# Reading a Nanobody Interface on an AsnC/Lrp Ligand-Binding Domain

The target is a transcription regulator AsnC/Lrp ligand-binding domain-containing protein from an unclassified Chloroflexota bacterium.

Target sequence: MGLRAYFLVTLGDHMEQHKSIDMVRQLEEMPEVDFVDPVIGRRDMVIMVVAPVTVQATANKIRAREGIKDLEVLRVVSMLEHHHPSKREPVRVLVPSSV

Starting nanobody, numbered sequentially from its first residue: QVQLVESGGGLVRTGGSLRLSCAASGSSVNIDLAKWYRQAPGLQREWIATIINDGDTLYASSVEGRFTGSRENEETVYLYLNNLEPEDTAVYYCEVFINATDKSYWGQGTQVTVSS

Structure prediction before any mutation:
């Protein structure tokens, strides 16, 4: 069972551009974070994570940062496991007995 | 409905210490994350600290080494203000995030005044 999730992030009002760029770089360096995409729309950023323990704990770790106004969690589910298992693997799969 | 109360502010001399309290009340309250802010007259609200329910803490550079945040229990967090200076004079606010409601809540603030 994967601990994959997308986080839809809204940044605080008046976030300076250089602070936004620094935040993206810092988030990309976190081991839990697969990728960070700044976006245009109702949200400012989409973050894909593979949580080491729980998705909630990973969300709170990111939510704790200065400049995060809101973070919505979309948990990934495997709806087609027996239909297309080899085409839909997570980027970083957590093994049940790994160190 | 969740209600949040900050307390522990007051008048203190330069070099003094205070403990601020942020207490949540309501049905099934469990603070998952707390942020402390302060606002001096005529200035923008400034983030100063974050306390996460796993024990991790983050601080703004302006207060690091002098302020310490801690989580007392599911309903209460503290901010210890040490070596206070006149520029620390502000209203201090607590914002808590609760996973169960997926919402943040704010208190009314507590005044801290540091005299020379």
């Amino acid at each position: 069972m994967g601990l994959r999730a997308y986080f839809l992030v809204t940044l605080g009002d008046h976030m300076e551009q250089h602070k936004s760029i620094d935040m993206v770089r810092q988030l990309e360096e976190m081991p839990e974070v697969d990728f960070v995409d700044p976006v245009i729309g109702r949200r400012d950023m989409v973050i894909m994570v593979v949580a080491p323990v729980t998705v909630q704990a990973t969300a709170n770790k990111i939510r704790a940062r200065e400049g995060i106004k809101d973070l919505e969690v979309l948990r990934v589910v495997s709806m087609l496991e027996h239909h297309h298992p080899s085409k839909r693997e997570p980027v970083r799969v957590l093994v049940p007995s790994s160190v | 409905q969740v209600q949040l109360v900050e307390s522990g502010g007051g008048l203190v001399r330069t070099g003094g210490s205070l403990r601020l309290s942020c207490a949540a009340s309501g049905s099934s309250v469990n603070i998952d994350l707390a942020k402390w802010y302060r606002q001096a007259p005529g200035l923008q609200r400034e983030w100063i600290a974050t306390i996460i329910n796993d024990g991790d803490t983050l601080y703004a550079s302006s207060v690091e080494g002098r302020f310490t945040g801690s989580r007392e229990n599911e309903e209460t967090v503290y901010l210890y203000l040490n070596n206070l200076e006149p520029e620390d004079t502000a209203v201090y606010y607590c914002e808590v995030f609760i996973n169960a409601t997926d919402k943040s809540y704010w208190g009314q603030g507590t005044q801290v005044t540091v005299s020379s």

Every structure here, and every gain or loss in binding, is computed; none has been measured.

## 1. L33V

Is L33V, a mutation in the nanobody's first CDR loop, harmful or helpful to the starting design? Helpful, apparently, and by a large margin in the prediction, so this mutant becomes the incumbent, the design that the next mutation must beat. The binder's Leu33 lies against the target's Asn60, Arg63 and Ala64. Val33 keeps Asn60 and Ala64 but gives up Arg63, while Asn99 in the binder's third CDR loop gains a hydrogen bond to the target's Gln56. Perhaps a smaller side chain that is still nonpolar fits better beside Ala64.

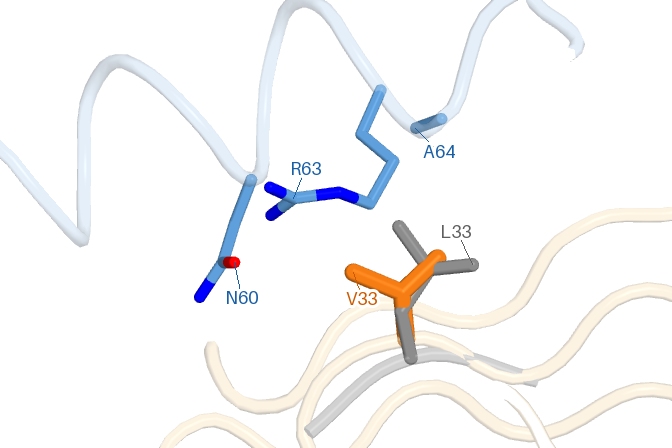
Close-up of L33V with the old side chain in gray, the new one in orange and the target's Asn60, Arg63 and Ala64 in blue. These views use one predicted model apiece and draw its polar contacts as dashes; the description keeps to bonds found in a majority of the models.

## 2. D32Y

One residue earlier in the same loop, what's the verdict on D32Y? Unfavourable, with much weaker predicted binding, so the incumbent stays. The binder's Asp32 makes only light contact with the target's Asn60, and the model can't settle on a reliable placement for the mutant, so there are no new contacts to read. What we can say is that a small, negatively charged side chain gives way to a bulky, uncharged one. Since the target's Arg63 is part of this surface, the lost negative charge may be what hurts.

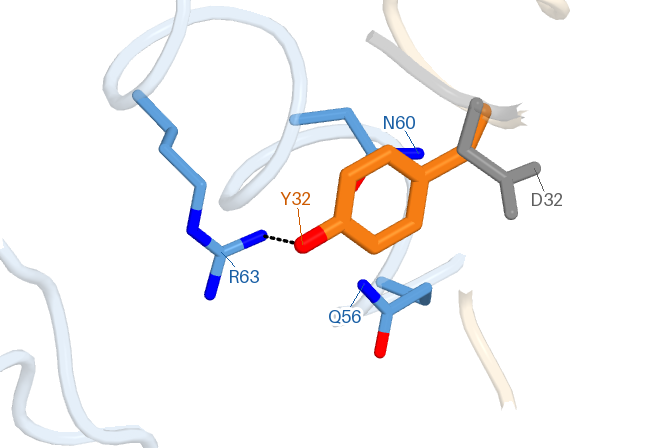
Close-up of D32Y with the target's Gln56, Asn60 and Arg63.

## 3. L58G/F97H

Now two mutations at once, one in the second CDR loop and one in the third. True or false: the L58G/F97H mutant binds the target less tightly than the incumbent does? True; it is predicted to bind far less tightly, and it is set aside. In the incumbent, the binder's Leu58 rests on the target's Ala64, and its Phe97 covers the target's Arg63. The mutant's pose is too uncertain to show what replaces them. Both mutations take away nonpolar bulk, which may weaken the contact, but this pair can't tell us which one matters more.

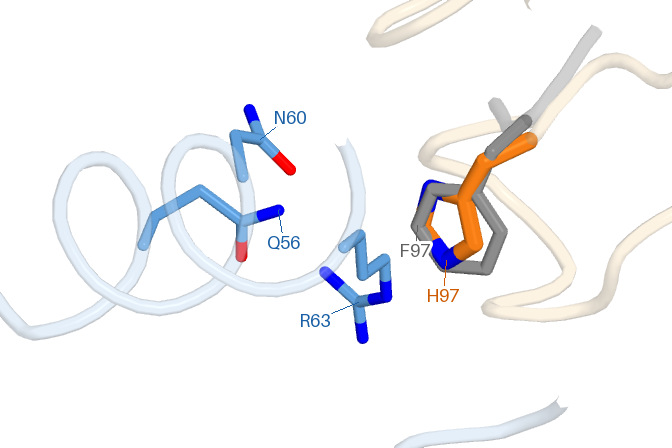
Close-up of F97H, one of the two mutations, with the target's Gln56, Asn60 and Arg63.

## 4. I52V

If I52V were made in the second CDR loop, would you call the result a stronger or weaker binder? Neither; the prediction puts it about level with the incumbent, which is kept. The binder's Ile52 sits against the target's Ala64. Val52 touches Ala64 and Asn60 only lightly, yet little seems to be lost. The two side chains are both nonpolar and differ by a single carbon, which probably explains why the swap is tolerated.

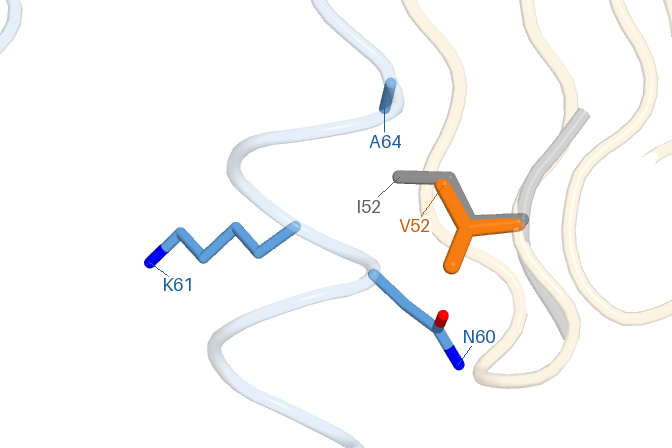
Close-up of I52V with the target's Asn60, Lys61 and Ala64.

## 5. N99R

How does the N99R mutant, changed in the third CDR loop, stack up against the incumbent on binding? Far behind it, by prediction, so the incumbent remains. The contacts don't explain this. The binder's Asn99 hydrogen-bonds to the target's Gln56 and lies against it, and the modelled Arg99 does both as well. The binder's Asp32 even gains a hydrogen bond to the target's Asn60. One possible reason is charge: the mutation adds a positive side chain to a binder facing a target surface that already holds Arg63 and Arg65.

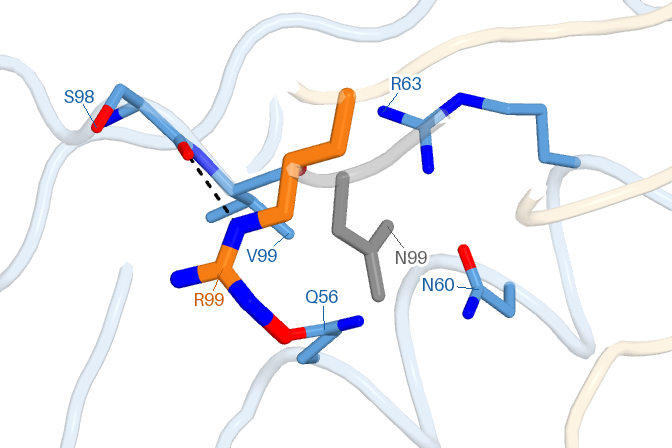
Close-up of N99R with the target's Gln56, Asn60, Arg63, Ser98 and Val99.

## 6. D32H

I'm sorry to bother you with position 32 again, but could you say whether D32H is a favourable change for binding the target? No, unfavourable, and strongly so in the prediction; the incumbent is unchanged. The binder's Asp32 has only its slight contact with the target's Asn60 to lose, and the mutant's placement is too doubtful to interpret. Histidine is smaller than tyrosine, but it too lacks aspartate's full negative charge. That fits the idea that the charge matters more here than the contact.

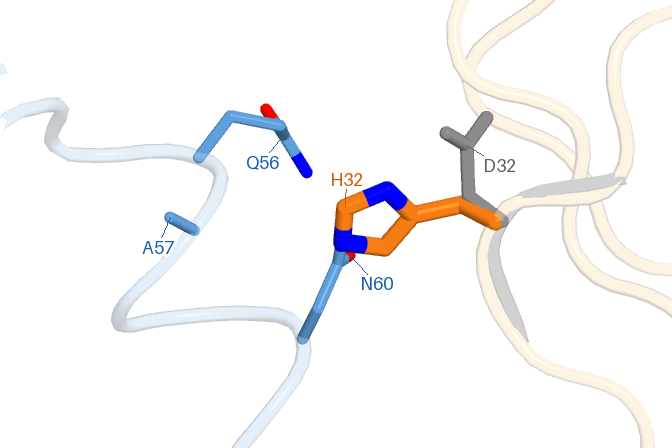
Close-up of D32H, with the mutant laid onto the earlier design's pose, and the target's Gln56, Ala57 and Asn60.

## 7. D32Q/F97K

Is D32Q/F97K, a pair spanning the first and third CDR loops, harmful or helpful? Harmful, apparently, with a large predicted loss, and the incumbent holds its place. Before the change, the binder's Asp32 grazes the target's Asn60 and its Phe97 covers the target's Arg63. Afterwards, no dependable pose remains. Gln32 removes a negative charge and Lys97 adds a positive one, so both mutations push the binder's charge the same way, probably the wrong way opposite Arg63. How much each contributes can't be separated here.

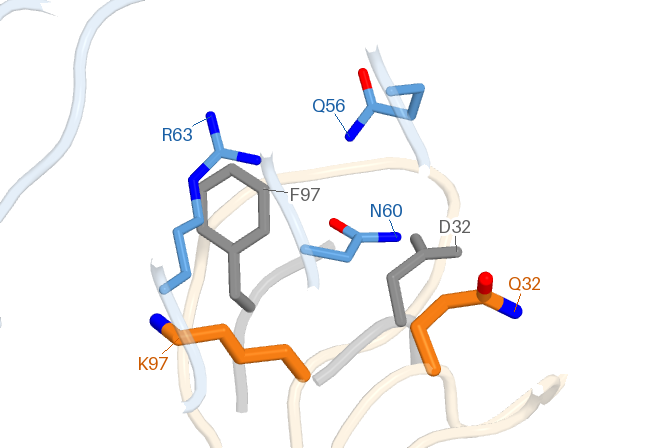
Close-up of F97K and D32Q with the target's Gln56, Asn60 and Arg63.

## 8. K35L

What's the verdict on K35L, in the first CDR loop? Unfavourable, with far weaker binding predicted, so the incumbent stands. The binder's Lys35 side chain hydrogen-bonds to the target's backbone at Arg63, Arg65 and Ile68, and it also lies against Ala64. The mutant has no trustworthy pose, but the chemistry is plain: leucine's side chain can't form hydrogen bonds at all. Losing all three is the likely cause.

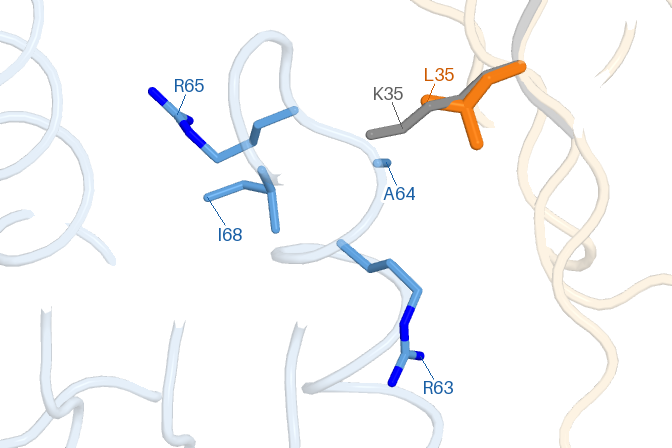
Close-up of K35L, with the mutant laid onto the earlier design's pose, and the target's Arg63, Ala64, Arg65 and Ile68.

## 9. F97H

Position 97 returns, this time alone. True or false: the F97H mutant binds the target less tightly than the incumbent does? True; the predicted loss is large, and the incumbent is kept. The binder's Phe97 covers the target's Arg63, and the model offers no firm position for His97. Histidine is aromatic too, but it is smaller and more polar, so aromaticity alone may not be enough. This also shows that F97H needs no partner to do serious predicted harm, though the effect of L58G by itself is still unknown.

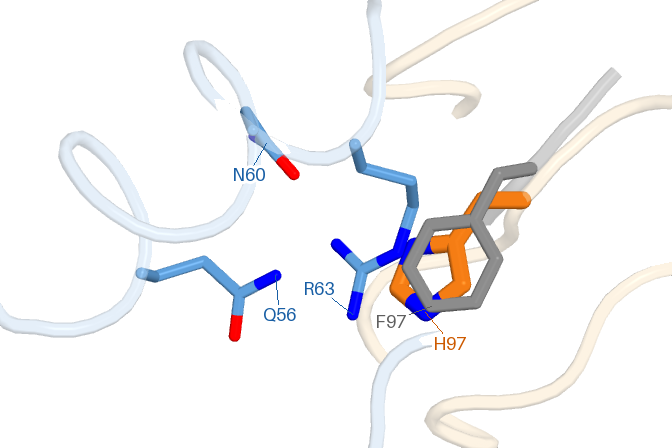
Close-up of F97H with the target's Gln56, Asn60 and Arg63.

## 10. S28N/I98D

If S28N in the first CDR loop and I98D in the third were made together, would you call the result a stronger or weaker binder? Stronger, by prediction, and this mutant becomes the new incumbent. Yet neither position has a steady contact with the target before or after, and the binder's Leu58 actually loses its contact with the target's Ala64. The contacts, then, don't account for the gain. Asp98 does bring a negative charge that may suit the target's arginines from a distance, but the two mutations haven't been tested apart.

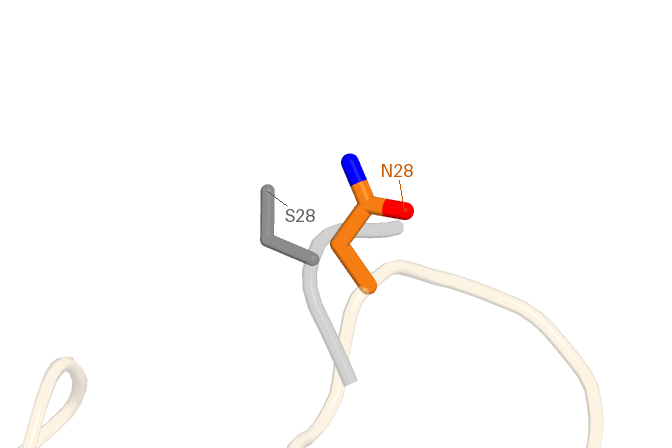
Close-up of S28N, with the old binder laid onto the new pose; no target residue is close enough to be drawn.

## 11. F97V

How does the F97V mutant stack up against the new incumbent on binding? Far behind it, the model predicts, so the incumbent stays. The binder's Phe97 still covers the target's Arg63, and the mutant again lacks a pose worth reading. Valine is nonpolar like phenylalanine but much smaller, and it has no aromatic ring. It seems that position 97 needs size as well as a nonpolar character.

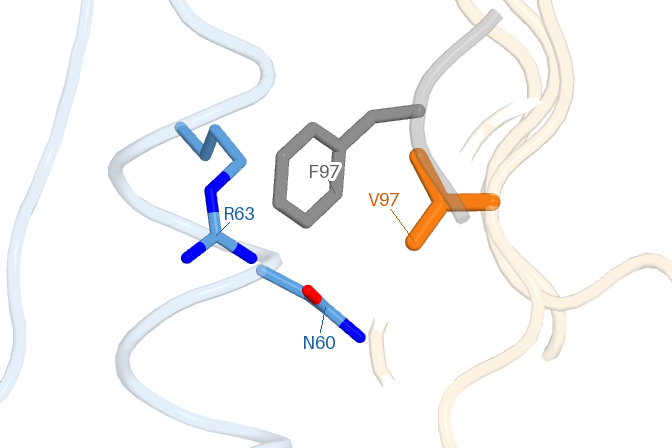
Close-up of F97V with the target's Asn60 and Arg63.

## 12. I52H

I'm sorry to bother you once more, but could you say whether I52H is a favourable change for binding the target? No, unfavourable, with a large predicted loss, and the incumbent is retained. The binder's Ile52 rests against the target's Ala64, and where His52 would go is unclear. A polar ring is probably a poor partner for alanine's small nonpolar side chain, whereas valine, close to isoleucine in character, was tolerated here.

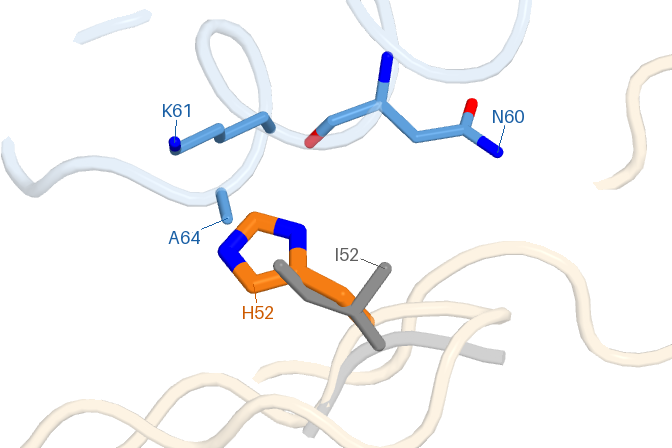
Close-up of I52H, with the mutant laid onto the earlier design's pose, and the target's Asn60, Lys61 and Ala64.

## 13. N99R

The incumbent has changed since N99R was last tried, so is the mutation harmful or helpful now? Harmful, apparently, and again the predicted drop is large; the incumbent survives. The binder's Asn99 hydrogen-bonds to the target's Gln56 and lies against it. This time the model can't place Arg99 with any certainty. The added positive charge remains a plausible culprit, and Asp98 next door evidently doesn't compensate for it.

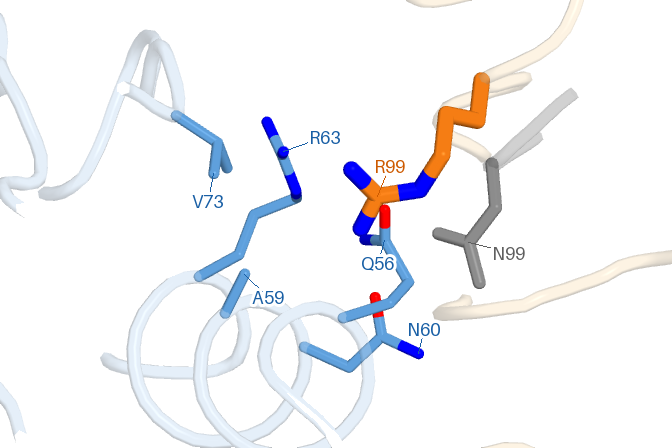
Close-up of N99R, with the mutant laid onto the earlier design's pose, and the target's Gln56, Ala59, Asn60, Arg63 and Val73.

## 14. I52P

What's the verdict on I52P? Unfavourable, with far weaker binding predicted, and the incumbent doesn't change. The binder's Ile52 has the target's Ala64 as its neighbour, and the mutant yields no reliable pose. Proline is nonpolar, so polarity can't be the objection. Its ring stiffens the backbone, however, and that may disturb the shape of the second CDR loop.

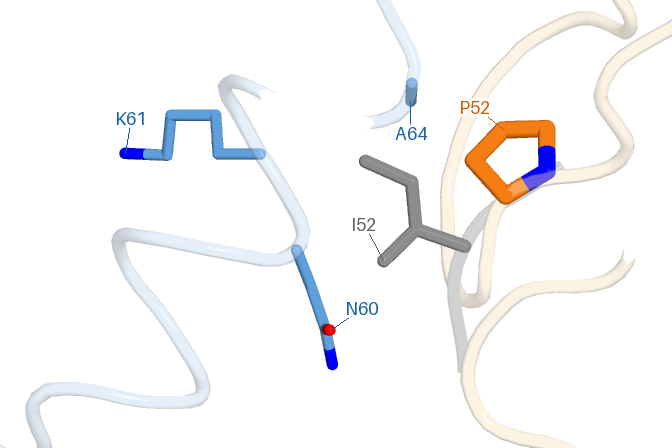
Close-up of I52P with the target's Asn60, Lys61 and Ala64.

## 15. D32Y

True or false: on the present incumbent, the D32Y mutant binds the target less tightly? True; it is predicted to bind far less tightly, just as it did on the earlier design, and it isn't carried forward. The binder's Asp32 still only brushes the target's Asn60, and Tyr32 has no clear placement. The new Asp98 doesn't rescue the mutant, so a negative charge may be needed at position 32 itself.

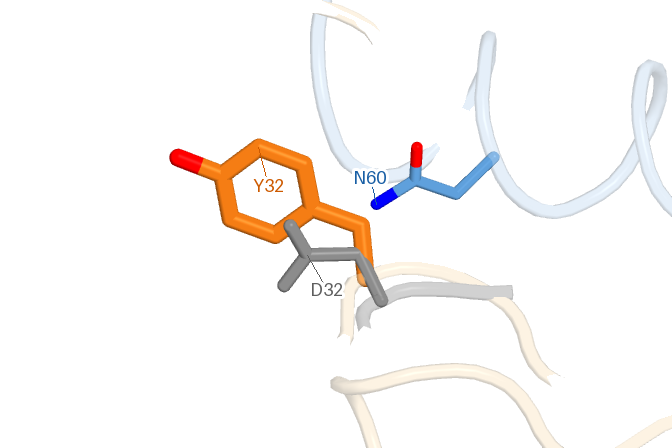
Close-up of D32Y with the target's Asn60.

## 16. T50A

If T50A were made in the second CDR loop, would you call the result a stronger or weaker binder? Stronger, according to the prediction, and the mutant replaces the incumbent. The binder's Thr50 hydrogen-bonds to the target's backbone at Ala64 and touches that residue. Ala50 keeps the touch but loses the hydrogen bond. In exchange, the binder's Trp47 gains a hydrogen bond to the same backbone, and its Leu58 now reaches the target's Ala64 and Arg65. The smaller side chain may let these neighbours come closer.

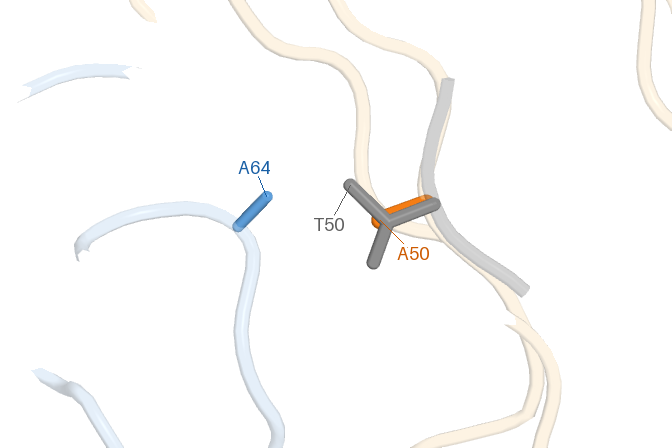
Close-up of T50A with the target's Ala64.

## The design that results

The last incumbent is the best design overall. It carries L33V, S28N/I98D and T50A, and it is predicted to bind far better than the starting nanobody, with a confidently modelled interface.

Final nanobody sequence: QVQLVESGGGLVRTGGSLRLSCAASGSNVNIDVAKWYRQAPGLQREWIAAIINDGDTLYASSVEGRFTGSRENEETVYLYLNNLEPEDTAVYYCEVFDNATDKSYWGQGTQVTVSS

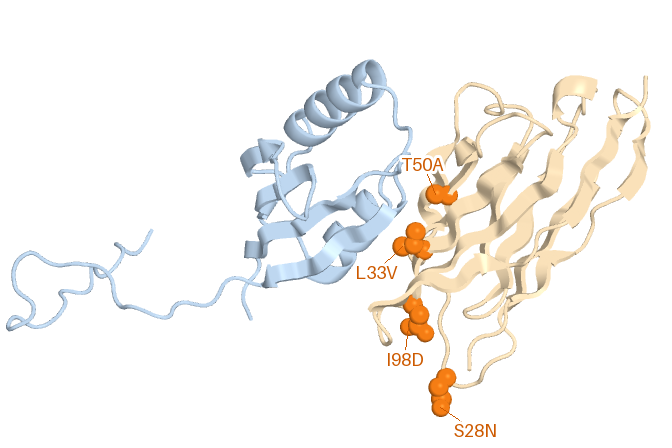
The whole final complex, with the target in pale blue, the binder in pale orange and the side chains that differ from the start as orange spheres.

## What this target wants from a binder

The predictions favor a compact, nonpolar centre around the target's Ala64: valine at position 33, alanine at 50, and isoleucine or valine at 52, where histidine and proline both fare badly. Leu58 joins this patch in the final model, but its own importance is unproven, because it was changed only alongside Phe97.

Around that centre, they favor keeping Lys35 for its hydrogen bonds to the target's backbone, and Phe97 as a large nonpolar cover for the target's Arg63. Histidine and valine each fail at 97, and lysine fails there in a pair. Asn99 suits the target's Gln56, while arginine in its place fails twice.

Charge deserves care. Asp32 looks worth keeping despite its slight contact: tyrosine and histidine fail there, as does glutamine in a pair. Added positive charge facing the target's arginines is best avoided. Asp98 may help, but its gain came together with Asn28, so the credit stays shared.